# Changing a nanobody against a Polarella glacialis galectin

The target is a galectin from Polarella glacialis, and the sequence used may be a single domain of it.

Target sequence: MKSGRVYRWALVIEQVNRERPEIQFGIQGTNFEHPWRLVTTTRCSRSRDADERWTRRPGGDRQIQEHDVVHLELDFRESQGELRMAINTEPFEIVFREIPTARPVMPTVMLGGHGSRVRVQATSRFSNDP

Starting nanobody, numbered sequentially along the chain: QVQLVESGGALVQPGGSLRLSCAASGFTSDNLIFRWYRQAPGKEREWVAGMDVLYDLTSYEDSVKGRFTISRDDARNTVYLQMNSLKPEDTAVYYCNVTGEEEYWGQGTQVTVSS

Predicted complex (target, then binder):
Amino acid sequence: MKSGRVYRWALVIEQVNRERPEIQFGIQGTNFEHPWRLVTTTRCSRSRDADERWTRRPGGDRQIQEHDVVHLELDFRESQGELRMAINTEPFEIVFREIPTARPVMPTVMLGGHGSRVRVQATSRFSNDP
Amino acid sequence: QVQLVESGGALVQPGGSLRLSCAASGFTSDNLIFRWYRQAPGKEREWVAGMDVLYDLTSYEDSVKGRFTISRDDARNTVYLQMNSLKPEDTAVYYCNVTGEEEYWGQGTQVTVSS
Repeated sequence: MKSGRVYRWALVIEQVNRERPEIQFGIQGTNFEHPWRLVTTTRCSRSRDADERWTRRPGGDRQIQEHDVVHLELDFRESQGELRMAINTEPFEIVFREIPTARPVMPTVMLGGHGSRVRVQATSRFSNDP
Repeated sequence: QVQLVESGGALVQPGGSLRLSCAASGFTSDNLIFRWYRQAPGKEREWVAGMDVLYDLTSYEDSVKGRFTISRDDARNTVYLQMNSLKPEDTAVYYCNVTGEEEYWGQGTQVTVSS
């Protein structure tokens, strides 16, 4: 993903493993050190500056469940990036601020166990692109 | 050009019903999420209901569940909010919002619930 653009994709939560229901997703840099991750079954925000500390996601304790559609929007139009998330039709909320725009990032999905299934659907868009 | 025009706001008595309309024009995609928000005097704007056109999903804020219904007329690209069992606390300016490639807002329509 490149600076100056807005990217949008969706995760369709098709199946969740009952013994290990947590699914991690978000974005990461091309190096290993700066993940921006969310978790479906817990409060979901972790930044490098808050190492090993999970924070409550804005909007309270809404858990992402099987058959939910999670909309993610990465906004790189300003000097620092924002990652926003919306569950189904609920409003987008900023889940990460101050994402560096100087390095490429990529979407991530990590499954907690066998039997979980997530479909990633890219819906690329550019707000200021003619 | 994209336009959203709300209509249908009125003064109604408690327990009454009202249907708001949001006429949407200028959109070229079905990858749209329609939302209704409301803002009461002196309060922050709050989300009320939403409809994801592509995935055919609807959802509602807890205080309006069972009383409000969001729906869409595919032929006219118009979204409705049917509001039943209205209470004085539902008094607000109601806004239509669409997230597509960009985010768009309507001008608002006033709903007043008072005896």

All structures and changes in binding described here are computed predictions rather than measurements.

## Round 1: G50F

With G50F, predicted affinity decreases. G50 sits in the binder's CDR2, where its backbone forms a hydrogen bond to T89, part of a target loop running from N88 to F92. The phenylalanine variant cannot be placed reliably on the target, so its contacts are unknown.

Glycine has no side chain and lets a backbone come very close to its partner. A plausible inference is that there is too little room here for an aromatic ring. The starting design remains the running best.

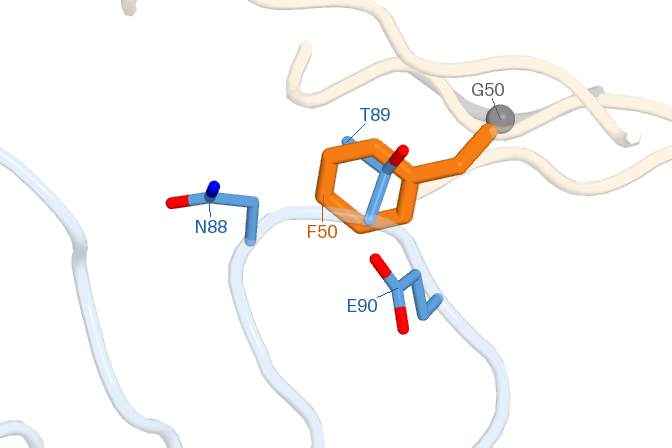
G50F laid onto the earlier design's pose near target N88, T89 and E90, with the old side chain in gray, the new one in orange and target residues in blue. In every panel, a dashed line is a polar contact in that particular model; some don't hold up in repeat predictions, and the text doesn't count them.

## Round 2: R35L+S59H

R35L+S59H is predicted to be severely damaging. Both original residues hold the same target loop. The binder's R35, in CDR1, forms hydrogen bonds to the backbone of T89 and E90 and lies against P91. Its S59, in CDR2, bonds to T89 through both backbone and side chain.

Leucine cannot make arginine's side-chain hydrogen bonds, and histidine is much bulkier than serine. Either could disturb the hold on the loop, but the changes come together and the modelled complex is too uncertain to apportion blame. Neither is kept.

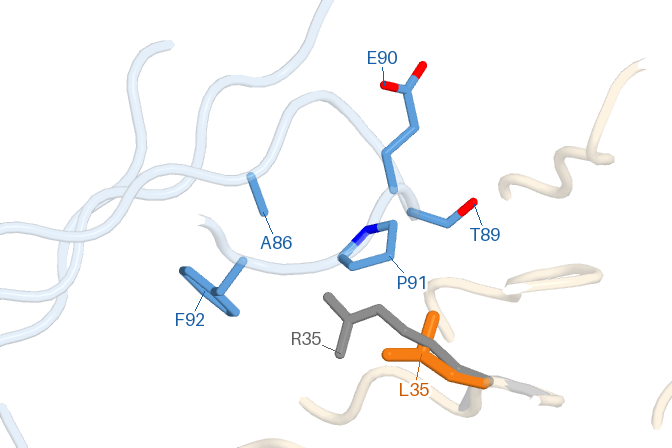
R35L laid onto the earlier design's pose, beside target A86, T89, E90, P91 and F92.

## Round 3: G100N

Predicted affinity decreases with G100N. In the running best, the backbone of this CDR3 glycine makes a hydrogen bond to R8, on a target strand. No trustworthy binding arrangement emerges for the variant.

Asparagine keeps the backbone groups that such a bond needs, so the old contact does not explain the loss. The running best retains glycine.

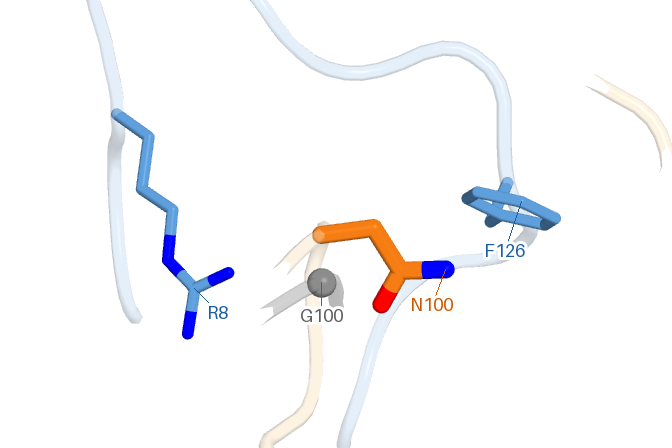
G100N with target R8 and F126.

## Round 4: R35H

R35H is predicted to be harmful. It replaces the binder arginine that reaches the backbone of target T89 and E90, this time leaving S59 alone, and the variant's position on the target is again uncertain.

Arginine is long and ends in a positively charged group well suited to donating hydrogen bonds to backbone carbonyls. Histidine can donate too, but it is shorter and usually neutral. This result, together with round 2, suggests that the loop calls for arginine's reach and bonding ability. R35 stays.

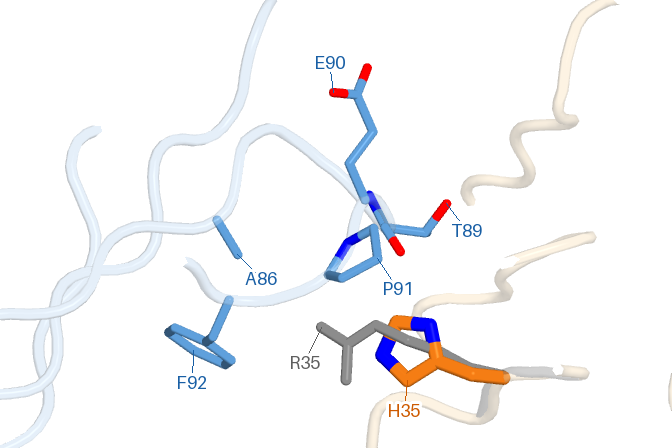
R35H superposed on the earlier design's pose, with target A86, T89, E90, P91 and F92.

## Round 5: D52M

Predicted affinity decreases sharply with D52M. The binder's D52, in CDR2, forms a hydrogen bond to H71 on a target strand. With methionine there, the prediction settles on no dependable complex.

Aspartate offers a short, negatively charged side chain that readily accepts a hydrogen bond from histidine. Methionine is longer and largely nonpolar, so losing that pairing is a likely cause, although extra bulk may contribute. The change is discarded.

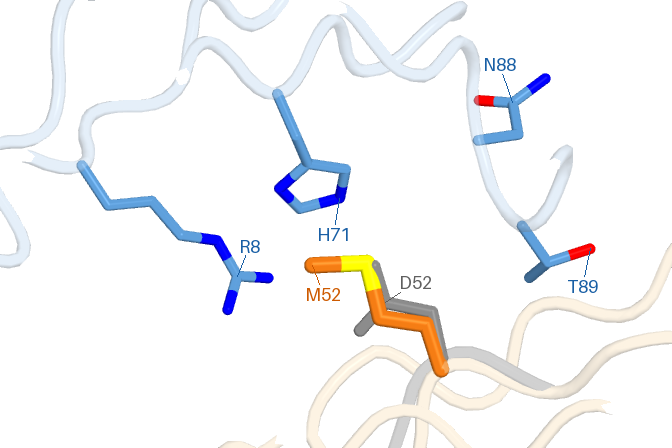
D52M laid onto the earlier design's pose, among target R8, H71, N88 and T89.

## Round 6: L57V

L57V is predicted to be helpful. Leucine at this CDR2 position rests against target V69 and N88, while the shorter valine touches only N88. Elsewhere, the binder's framework residue W47 gains contact with target T89, including a hydrogen bond to its backbone.

The changed residue therefore touches less of the target, yet the design fares better. One reading is that trimming the side chain lets the binder settle more closely against the loop, to the benefit of W47. L57V enters the running best.

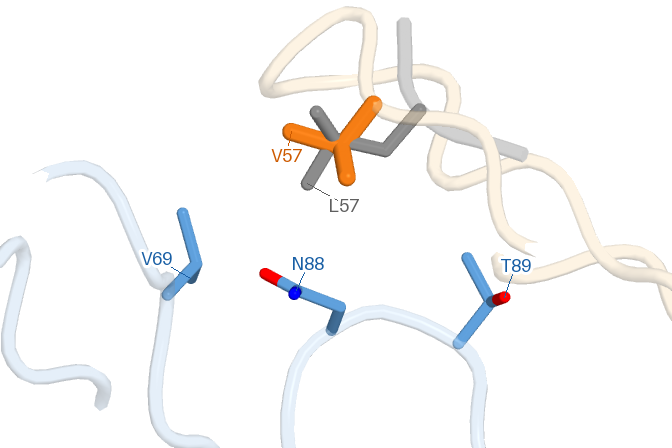
L57V beside target V69, N88 and T89.

## Round 7: T99Q+G100S

Predicted affinity increases with T99Q+G100S, both in CDR3. The binder's T99 only grazes target R8 and F92, whereas the longer glutamine lies properly against F92. Serine at position 100 preserves the backbone hydrogen bond to R8 that glycine makes.

Better contact with the aromatic ring of F92 is a reasonable explanation, but serine could also help by restraining a flexible loop. Since neither change is tested alone, the credit belongs to the pair. Both join L57V in the running best.

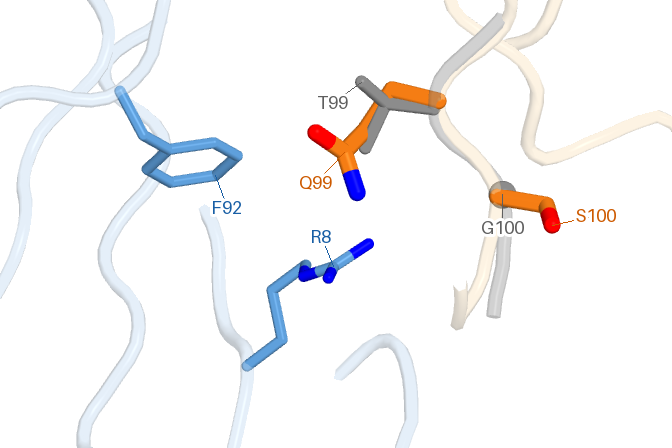
T99Q+G100S with target R8 and F92.

## Round 8: Y55F

Y55F is predicted to be advantageous. In the running best, this CDR2 tyrosine covers a patch of the target's strands formed by A10, V12, V69, H71 and Q121, and it makes a hydrogen bond to Q121. Phenylalanine gives up that bond, keeps contact with the whole patch and also reaches target T123.

The side chains differ only by a hydroxyl group. With alanine and valines making the patch substantially hydrophobic, the fit of the ring appears to matter more than the polar contact. A hydrogen bond can be worth little when its partners must shed water to form it. Y55F is carried forward.

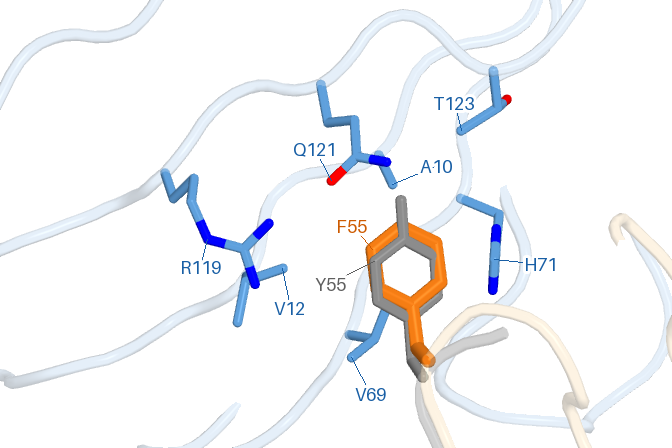
Y55F among target A10, V12, V69, H71, R119, Q121 and T123.

## Round 9: S100H

S100H is predicted to be tolerated, with essentially no change in affinity. Histidine makes the same backbone hydrogen bond to target R8 as serine, and its ring adds no contact.

This suggests that binder position 100 works mainly through its backbone and has room for a larger side chain. Bulk alone is therefore a poor explanation for G100N in round 3, although that change was made in a different background. With nothing gained, the running best keeps serine.

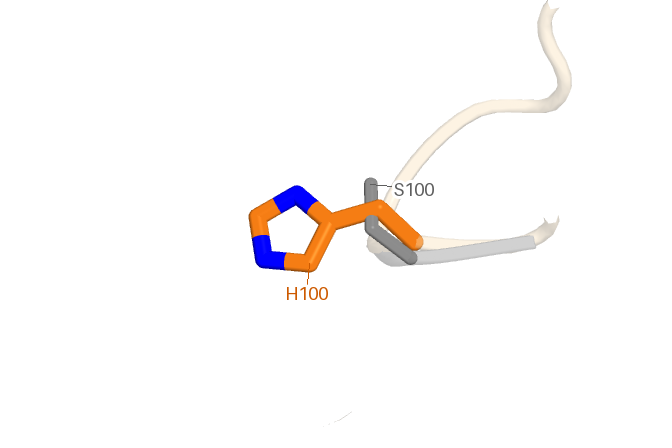
S100H, with no target residue near enough to be drawn.

## Round 10: D52L

D52L is predicted to be very harmful. Leucine nestles against target V69, H71, N88 and T89, but cannot form aspartate's hydrogen bond to H71. The binder also loses the contact between its I33 and H71, and the backbone hydrogen bond from its E101 to target R8.

Touching more residues evidently does not make up for these losses. Like methionine in round 5, leucine puts a nonpolar group where a polar partner for H71 seems to be needed, and here the disturbance extends into CDR1 and CDR3. D52 is retained.

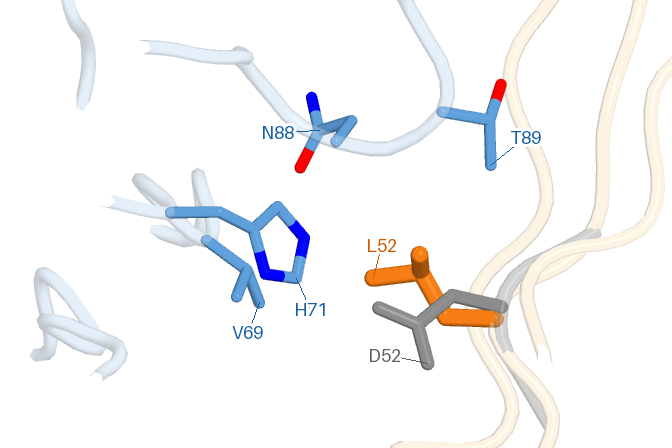
D52L with target V69, H71, N88 and T89.

## Round 11: D52N+F55I

With D52N+F55I, predicted affinity decreases steeply. The pair alters both the binder's hydrogen-bond partner for target H71 and its ring on the neighbouring hydrophobic patch. The resulting complex is too uncertain for new contacts to be read.

Asparagine resembles aspartate in shape but lacks its charge, and isoleucine is hydrophobic but lacks phenylalanine's broad, flat face. Either difference could matter, so this round does not show whether asparagine alone would serve at position 52. Both changes are dropped.

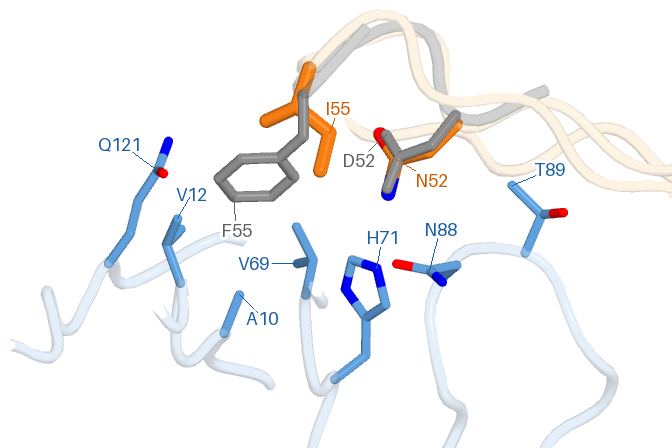
D52N+F55I among target A10, V12, V69, H71, N88, T89 and Q121.

## Round 12: F55H

F55H is predicted to be damaging. Histidine restores a hydrogen bond to target Q121, but of the surface that phenylalanine covers it stays snug only with V69, losing A10, V12, H71 and T123. The backbone bond from binder E101 to target R8 also disappears.

A smaller, more polar ring seems poorly matched to this patch. As in round 8, the design with broader nonpolar coverage is favored over the one that bonds to Q121. The running best keeps F55.

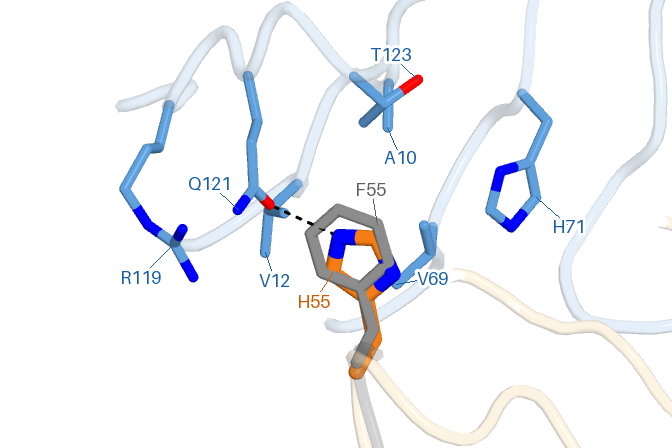
F55H beside target A10, V12, V69, H71, R119, Q121 and T123.

## Round 13: G50H

Predicted affinity decreases greatly with G50H. In the running best, the binder's G50 now only brushes target T89, and the histidine variant yields no credible placement on the target.

A residue with so little contact can look like an opportunity to add some. Yet both a polar ring here and a nonpolar ring in round 1 fare worse, which points to a shortage of space beside the loop. Glycine's backbone flexibility may also matter. G50 stays.

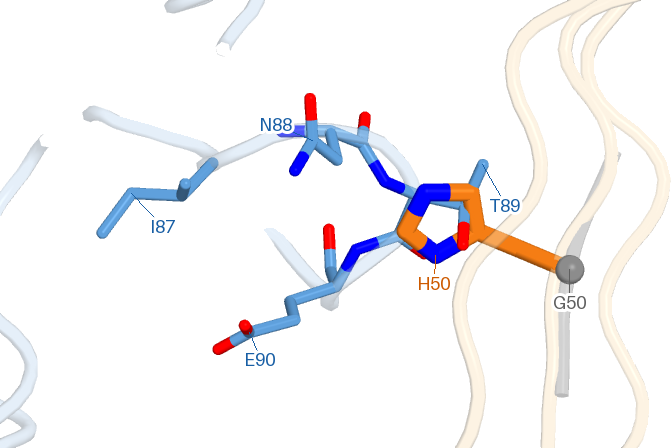
G50H laid onto the earlier design's pose, near target I87, N88, T89 and E90.

## Round 14: F55P

F55P is predicted to be highly damaging. It removes the binder ring that spans the target patch from A10 and V12 across to T123, and how the variant would sit is left unresolved.

Proline is too compact to cover the same surface. It also restricts the backbone and has no amide hydrogen, so it may distort CDR2, including the nearby D52. The change is not kept.

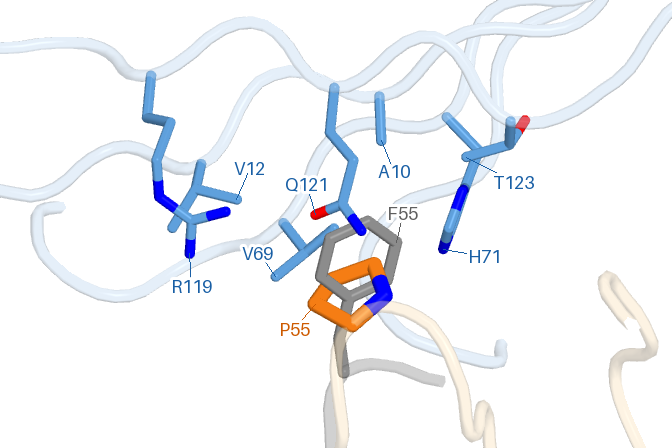
F55P with target A10, V12, V69, H71, R119, Q121 and T123.

## Round 15: S59G

With S59G, predicted affinity decreases. In the running best, the binder's S59 forms hydrogen bonds with both the backbone and the side chain of target T89. Glycine still bonds to T89, but can do so only through its own backbone.

The likely cost is the loss of serine's hydroxyl, a small polar group well suited to a neighbouring threonine. Added flexibility could contribute as well. The running best retains S59.

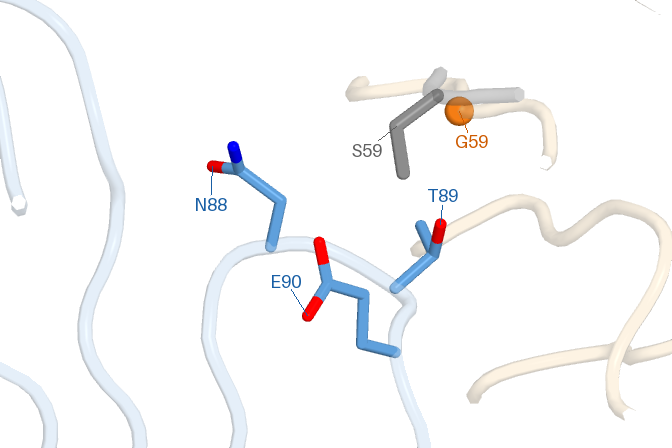
S59G beside target N88, T89 and E90.

## The best design and what the target wants

The best design overall is the one reached in round 8, carrying Y55F+L57V+T99Q+G100S. Its predicted affinity is far higher than that of the starting nanobody, and its interface is modelled with confidence.

Final sequence: QVQLVESGGALVQPGGSLRLSCAASGFTSDNLIFRWYRQAPGKEREWVAGMDVLFDVTSYEDSVKGRFTISRDDARNTVYLQMNSLKPEDTAVYYCNVQSEEEYWGQGTQVTVSS

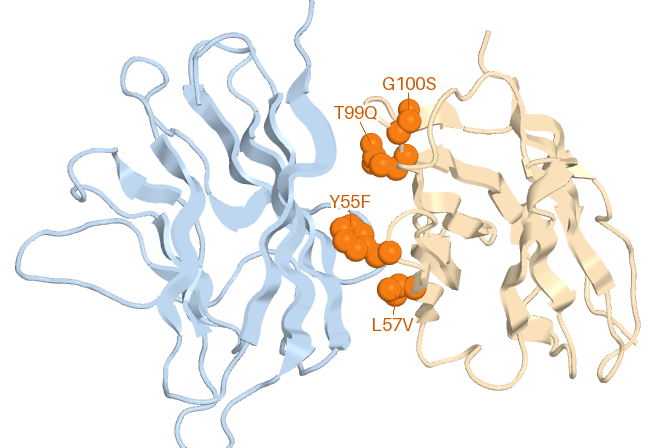
The whole final complex, with the target in pale blue, the binder in pale orange and side chains that differ from the start as orange spheres.

Along the target loop from N88 to F92, the predictions favor precise hydrogen bonding and a close fit. The binder needs the long donor R35 to reach the backbone of T89 and E90, and the small hydroxyl of S59 beside T89. Glycine at 50 and a compact valine at 57 appear to leave room for the loop. Binder I33, Y37 and W47 also line it, though they are never varied.

On the target's strands, the predictions favor aspartate at binder position 52 to pair with H71, and phenylalanine at 55 to cover A10, V12, V69 and their neighbours. The binder's N31 and L54, both untested, add contact at target T123.

In CDR3, the favored combination is Q99, against target F92, with S100. The backbones of binder S100 and E101 bond to target R8, and E101 also rests against target F126. Histidine is predicted to be harmless in place of S100, while asparagine fares worse than the original glycine.

The predictions argue against rings at binder position 50, nonpolar replacements for D52, shortening R35, removing the hydroxyl of S59, and histidine or proline at 55. They favor preserving the polar contacts to target H71 and the T89 loop while giving the hydrophobic patch a broad, nonpolar ring.